The site on this cyanobacterial toxin poses a problem of mixed chemistry: nonpolar side chains lie among acidic and basic ones, next to a stretch of backbone available for hydrogen bonding. A binder, here a nanobody, has to cover the nonpolar surface without leaving buried polar groups unpaired. Every structure and binding outcome described here is computed, not measured.

Target sequence: MSQFRISSQAAGDIENIWKYVAQNNSKAADKMFDTLRTTFPKLAKFPQMGKERPELASSLRSFPVKSYLIFYRAIDQGIEIVRILHGSQDIEGIFHDLENTEDE

Starting nanobody: QVQLVESGGGLVQPGGSLRLSCAASGFTFSDYTMIWVRQAPGKGPEWIAYILDSGRDFRDDSTKGRFTISRDNAKNTLYLQMTSLKPEDTALYYCARTQPGKRDLGYRGPGTQVTVSS

The predicted pose of the binder on its target:
Amino acid sequence: MSQFRISSQAAGDIENIWKYVAQNNSKAADKMFDTLRTTFPKLAKFPQMGKERPELASSLRSFPVKSYLIFYRAIDQGIEIVRILHGSQDIEGIFHDLENTEDE
Amino acid sequence: QVQLVESGGGLVQPGGSLRLSCAASGFTFSDYTMIWVRQAPGKGPEWIAYILDSGRDFRDDSTKGRFTISRDNAKNTLYLQMTSLKPEDTALYYCARTQPGKRDLGYRGPGTQVTVSS
Repeated sequence: MSQFRISSQAAGDIENIWKYVAQNNSKAADKMFDTLRTTFPKLAKFPQMGKERPELASSLRSFPVKSYLIFYRAIDQGIEIVRILHGSQDIEGIFHDLENTEDE
Repeated sequence: QVQLVESGGGLVQPGGSLRLSCAASGFTFSDYTMIWVRQAPGKGPEWIAYILDSGRDFRDDSTKGRFTISRDNAKNTLYLQMTSLKPEDTALYYCARTQPGKRDLGYRGPGTQVTVSS
């Protein structure tokens, strides 16, 4: 069985992305949201599609969608979407902070 | 204090419909992404649908077209409209609120049982 879970942080990321894009074009924001929506099941079905990112976190993978990266990891019954970040963000810094909040 | 209380479950025949409700209190409901999750006996939790504070939703492909998540921010209530129910939909259904900064679900209710059988 392959399902996806969306972490609380990733849900917030999706909201921020939608709001940011919608400032200029609500139809483009909806299209971006729909692209994310259809990508998550594909990653759950084929978790190896994304690039391994061990330098950021254990078992982490990334998959590009437009100018954003979907960060995810495998779980027992599929994948968990950990973050969705713009390629220009301080990704290493963000994952350093996230690792500290994951109850290591 | 955050409270989530589900209702609307019960016994229903295959092909039937149910509307689940989740009453929320103790927080500003309209500010949060809300989630429906189900868990069948002996199985892990299955995230069915998410609804963002903007009203946009994600739905699991396995329930495509049969389940619709919605929210009424004026009533602090989350809904799951289920149609064309099948025996494999039998599970405990509960709602959850996101917890910023955490990977896990922050707050969830006790759930409402849905049983689909002849």

Residues are numbered sequentially along each chain, not by an antibody scheme. All mutations are in the nanobody, and each variant is made from the best design so far.

## Variant 1

Is the nanobody a worse binder after Asp53Ser than the starting design?

Prediction: No, it binds better. In CDR2, Asp53 forms a salt bridge with target Lys19 but also presses its negative charge against target Glu15. Serine gives up the bridge, keeps the backbone hydrogen bond to Glu15 and adds one from its side chain. Replacing repulsion with a hydrogen bond probably explains the gain, and Ser53 is carried forward.

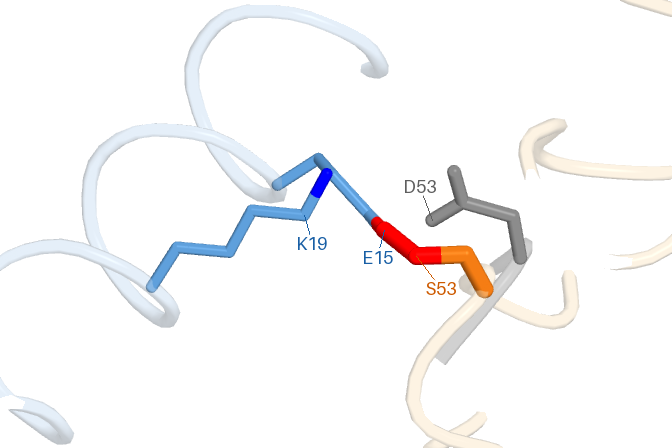
Asp53Ser beside target Glu15 and Lys19, with the old side chain gray, the new one orange and target residues blue. Only one of the repeated predictions is pictured each time, with dashes for its possible hydrogen bonds; the description keeps to bonds found in a majority of the models.

## Variant 2

If we make Leu52Phe + Thr98Lys, do we lose affinity?

Prediction: Yes, computed affinity falls. Leu52 in CDR2 rests against target Ile14, Glu15 and Phe33, and Thr98 in CDR3 against target Ser8. The variant cannot be placed reliably on the toxin. Added bulk or charge could be responsible, and neither mutation is kept.

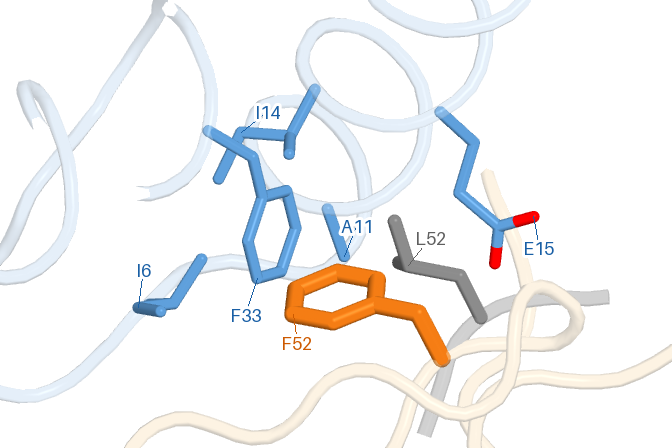
Leu52Phe near target Ile14, Glu15 and Phe33.

## Variant 3

Is binding diminished in the Phe58Asp + Gly101Asp variant?

Prediction: No, it stays about the same. Phe58 in CDR2 contacts target Ile6, Ile14, Phe33, Leu36, Arg37 and Phe40, whereas aspartate retains only Arg37. Position 101 in CDR3 just grazes target Gln9 either way. New packing by the nanobody's Trp47 and Tyr50 may offset the losses, but the pair is not adopted.

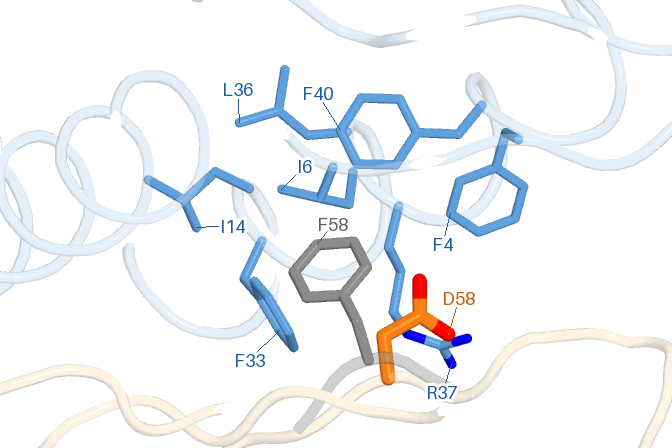
Phe58Asp among target Ile6, Phe33, Arg37 and Phe40.

## Variant 4

Where does Phe58Asn land relative to the best design so far?

Prediction: Below it, so it is dropped. A small polar amide replaces the ring that covers the target's nonpolar patch, and no dependable binding geometry emerges. Lost packing is a tempting explanation, but aspartate is tolerated here alongside Gly101Asp, and the contacts do not explain the difference.

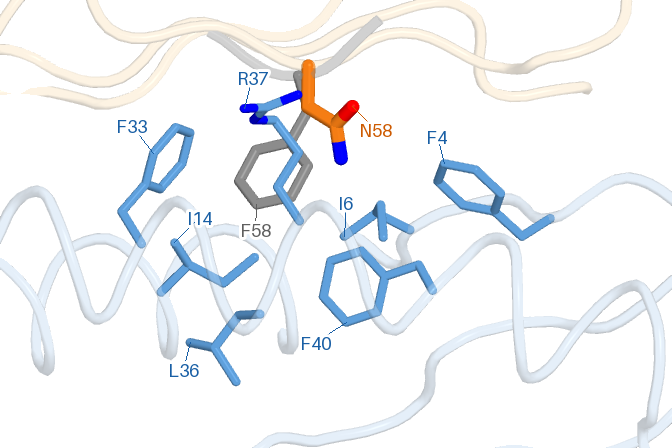
Phe58Asn with target Ile6, Ile14, Phe33 and Phe40.

## Variant 5

Would Leu52Lys + Gly101Thr help or hurt the interaction?

Prediction: It hurts badly, and both mutations are discarded. The complex is too uncertain for new contacts to be read. Lysine would bring a charge to where leucine meets target Ile14 and Phe33, which is plausibly costly, though a contribution from Thr101 cannot be excluded.

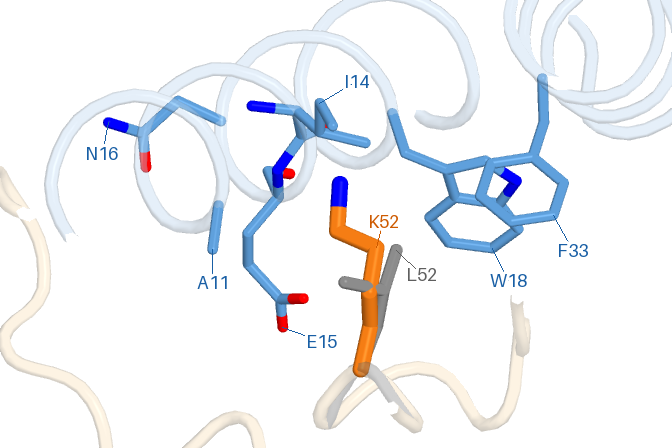
Leu52Lys, laid onto the earlier design's pose, near target Ile14, Glu15, Trp18 and Phe33.

## Variant 6

Does Phe58Leu + Leu105Phe give a worse binder than the best design so far?

Prediction: No, it binds better. Leu58 still reaches target Ile6, Phe33, Arg37 and Phe40. In CDR3, Phe105 lies against target Ser7 and Ser8, where leucine only brushed Ser8. The nanobody's Gln99 and Arg103 gain backbone hydrogen bonds to Ser8, while its Asp57 loses a salt bridge to target Arg37. A better-seated CDR3 may be the reason, but neither mutation is tested alone. Both are carried forward.

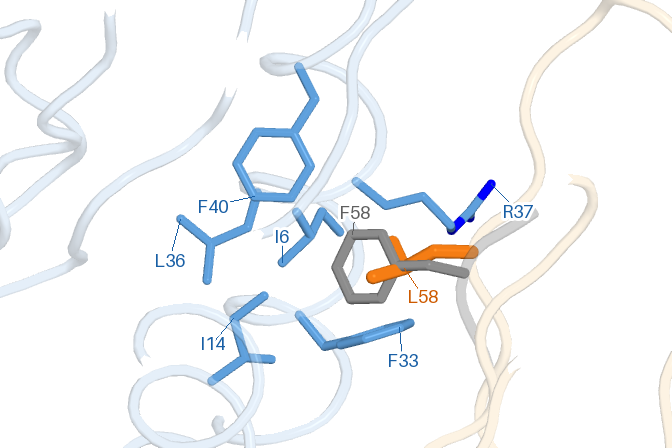
Phe58Leu among target Ile6, Phe33, Arg37 and Phe40.

## Variant 7

Do we lose affinity with Tyr50Val + Gln99His?

Prediction: Yes, modelled affinity falls. Tyr50 in CDR2 lies against target Ile6 and hydrogen-bonds to its backbone, while the shorter valine has no hydroxyl and scarcely reaches target Ala11. His99 also loses the backbone hydrogen bond that Gln99 makes to target Ser8. Either loss could matter, and the pair is set aside.

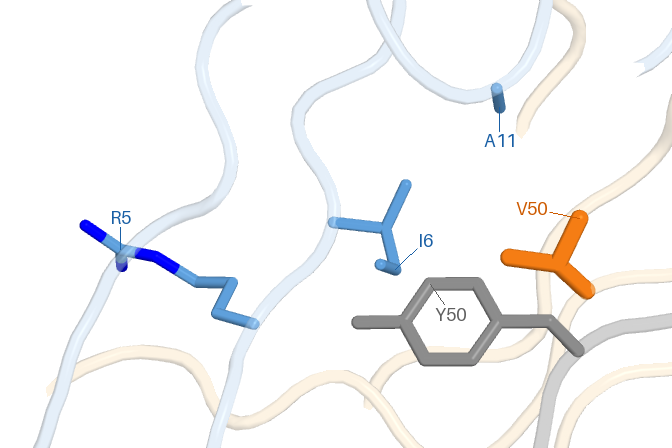
Tyr50Val beside target Arg5, Ile6 and Ala11.

## Variant 8

Is binding diminished by Gly101Ile?

Prediction: No, it is essentially unchanged. Isoleucine keeps the backbone hydrogen bond to target Gln9 and adds packing against target Ser7, Gln9, Val82 and Leu98. However, the nanobody shifts, and its Thr33 loses its hydrogen bonds to target Glu15. Gains and losses appear to cancel, and Gly101 stays.

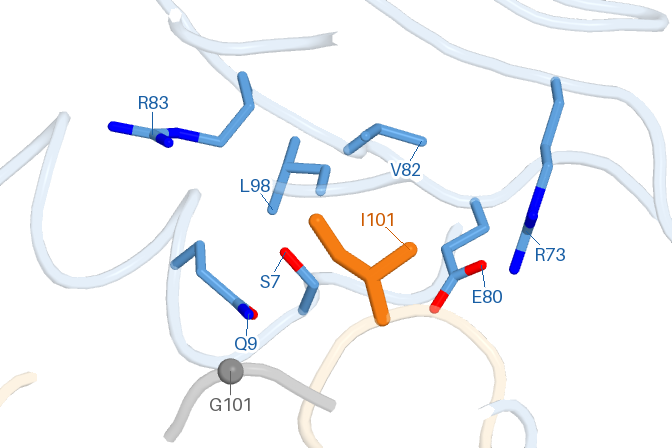
Gly101Ile, with the old binder laid onto the new pose, near target Ser7, Gln9, Val82 and Leu98.

## Variant 9

Where does Leu52Tyr stand against the best design so far?

Prediction: Far below it. Tyrosine touches the same target residues as leucine, plus Ala11, but the nanobody's Ser53 loses its hydrogen bonds to target Glu15, and Thr33 loses its backbone bond there. The larger ring probably disturbs this polar network, so extra contact need not mean a better fit. Leu52 stays.

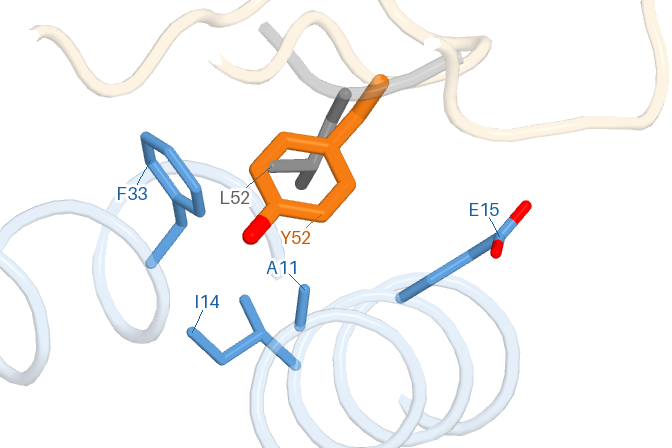
Leu52Tyr among target Ala11, Ile14, Glu15 and Phe33.

## Variant 10

Would Thr98Tyr help or hurt binding to the toxin?

Prediction: It hurts, and is not kept. Threonine lightly touches target Ser8 and Ala11. Tyrosine presses against both, reaches target Ile6 and Ser7, and hydrogen-bonds to the Ile6 backbone. The nanobody's Thr33 loses its backbone bond to target Glu15, but the contacts alone do not explain the decline. Crowding by the ring is one possibility.

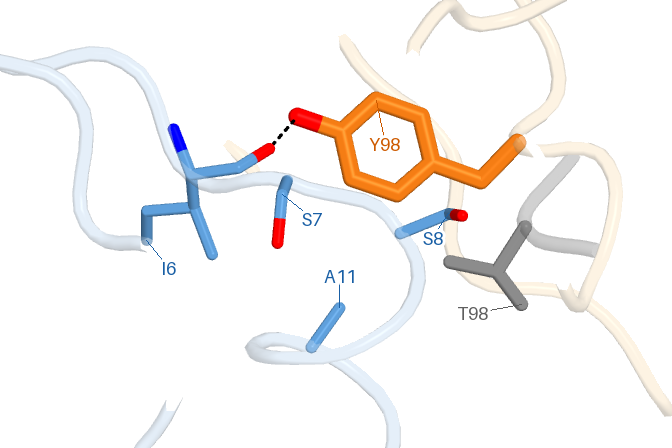
Thr98Tyr beside target Ile6, Ser7, Ser8 and Ala11.

## Variant 11

Is the nanobody a worse binder after Arg56Ser + Arg103Gly?

Prediction: Yes, far worse than the best design so far. Arg56 in CDR2 lies against target Trp18 and Phe33 and forms a salt bridge with target Asp30. Arg103 in CDR3 pairs with target Glu80 and bonds backbone to backbone with target Ser8. The small replacements make only glancing contact. Losses in either loop may contribute, and both arginines stay.

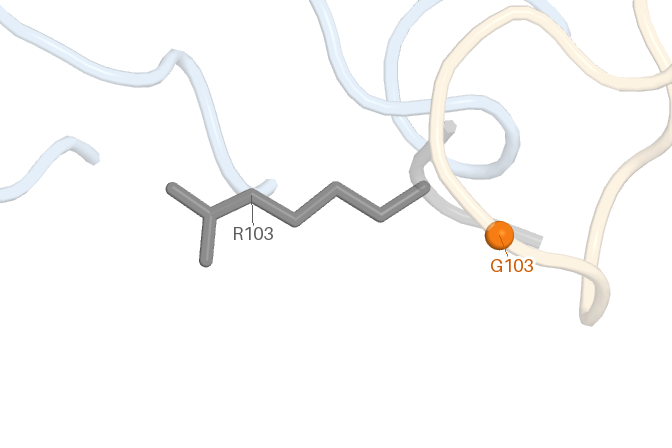
Arg103Gly, with the old binder laid onto the new pose and no target residue close enough to draw.

## Variant 12

If we make Arg56Lys + Phe105Arg, does affinity drop?

Prediction: Yes, it is expected to drop. Lys56 preserves the salt bridge to target Asp30 and the contacts with target Trp18 and Phe33. Arg105 finds no stable partner, giving up phenylalanine's packing on target Ser7 and Ser8, and nearby CDR3 backbone hydrogen bonds disappear. This points to position 105 without isolating it. The pair is rejected.

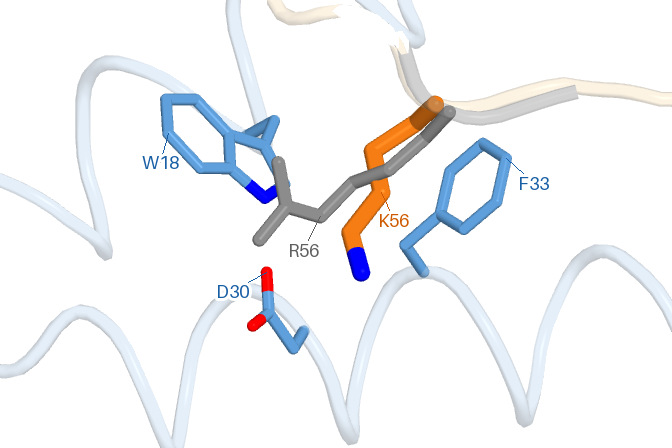
Arg56Lys beside target Trp18, Asp30 and Phe33.

## Variant 13

Is binding diminished in the Arg56Pro + Arg103Gly variant?

Prediction: Yes, greatly, and neither mutation is retained. No trustworthy arrangement of the complex emerges. Neither replacement can reproduce the arginines' salt bridges to target Asp30 and Glu80. Proline also restricts the backbone while glycine loosens it, so the loops may change shape.

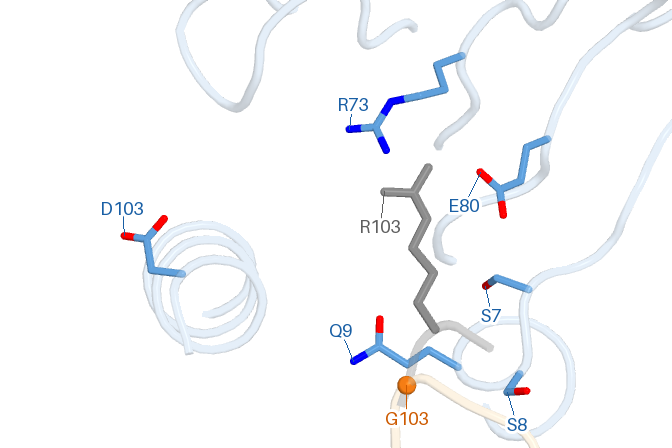
Arg103Gly near target Ser8, Gln9, Arg73 and Glu80.

## Variant 14

Where does Tyr32Phe land relative to the best design so far?

Prediction: On par with it. This CDR1 residue only skims target Glu15, with or without its hydroxyl, which suggests that the group contributes little. Tyr32 stays.

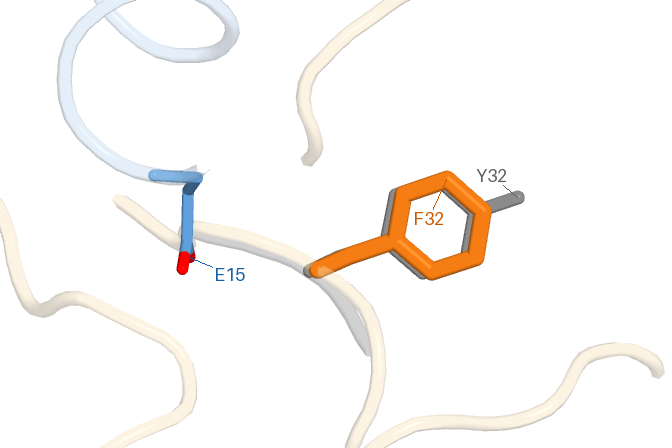
Tyr32Phe near target Glu15.

## Variant 15

Would Thr33Leu + Arg56Pro help or hurt the interaction?

Prediction: It hurts severely. In CDR1, Leu33 still contacts target Ala11 but lacks threonine's hydrogen bonds to target Glu15. Pro56 keeps contact with target Phe33 while losing Trp18 and the Asp30 salt bridge. Removing partners from both target carboxylates is a likely cause, and the pair is discarded.

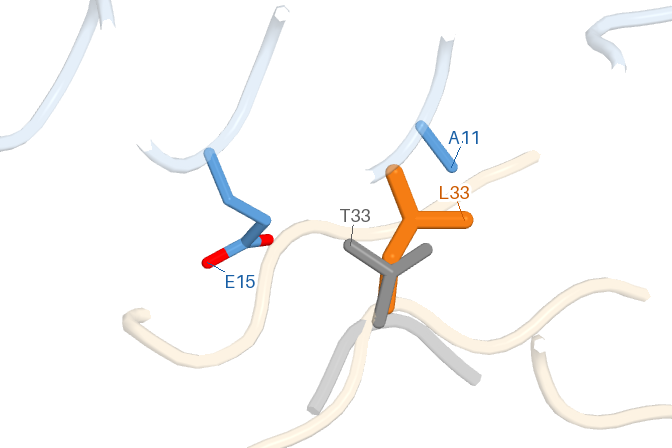
Thr33Leu beside target Ala11 and Glu15.

## Variant 16

Is the nanobody a worse binder after Arg56Lys + Thr98Val than the best design so far?

Prediction: No, it binds better. Lys56 maintains the salt bridge to target Asp30 and contact with target Phe33. Val98, similar in size to threonine but nonpolar, settles against target Ser8, which threonine hardly touched. Framework Trp47 gains packing on target Phe4 and Ile6, although the nanobody's Thr33 loses some contacts. A snugger fit at 98 may help, but the credit belongs to the pair, and both are kept.

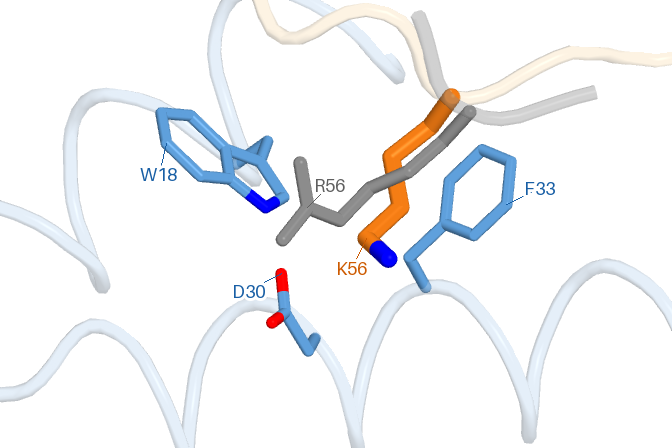
Arg56Lys with target Trp18, Asp30 and Phe33.

## What this target wants

The best design overall carries Asp53Ser + Arg56Lys + Phe58Leu + Thr98Val + Leu105Phe. It is predicted to bind far better than the start, and its interface is modelled with confidence.

Final nanobody: QVQLVESGGGLVQPGGSLRLSCAASGFTFSDYTMIWVRQAPGKGPEWIAYILSSGKDLRDDSTKGRFTISRDNAKNTLYLQMTSLKPEDTALYYCARVQPGKRDFGYRGPGTQVTVSS

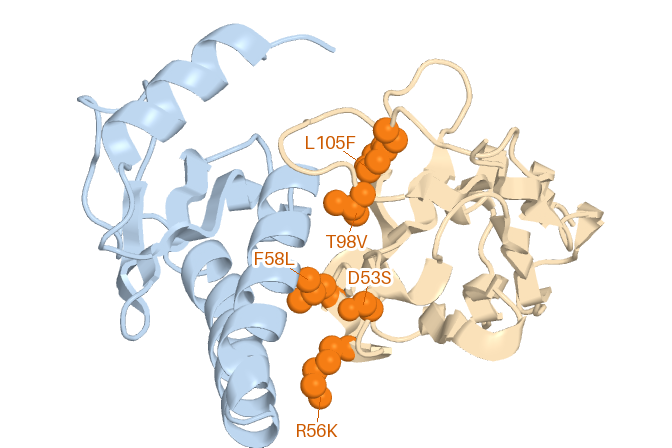
The final complex, with the target pale blue, the nanobody pale orange and side chains that differ from the start as orange spheres.

CDR2 carries much of the interface. The predictions favor tyrosine at 50 for bonding to the target backbone around Ile6, and leucine at 52 against target Ile14 and Phe33. They favor small hydroxyl side chains at 33 and 53 as partners for target Glu15, and a long positive side chain, lysine or arginine, at 56 for target Asp30. Leucine at 58 suits the nonpolar patch, although polar replacements give mixed results.

In CDR3, the predictions favor compact valine at 98 and phenylalanine at 105 against target Ser8, with the backbone of residues 101 to 103 bonding to target Ser8 and Gln9. Several preferences in these loops rest on paired mutations and remain tentative.

The clearest things to avoid are a negative charge at 53, tyrosine at 52 or 98, and asparagine at 58. The predictions also disfavor the combinations that put phenylalanine or lysine at 52, put arginine at 105, or strip the long positive side chains from 56 and 103.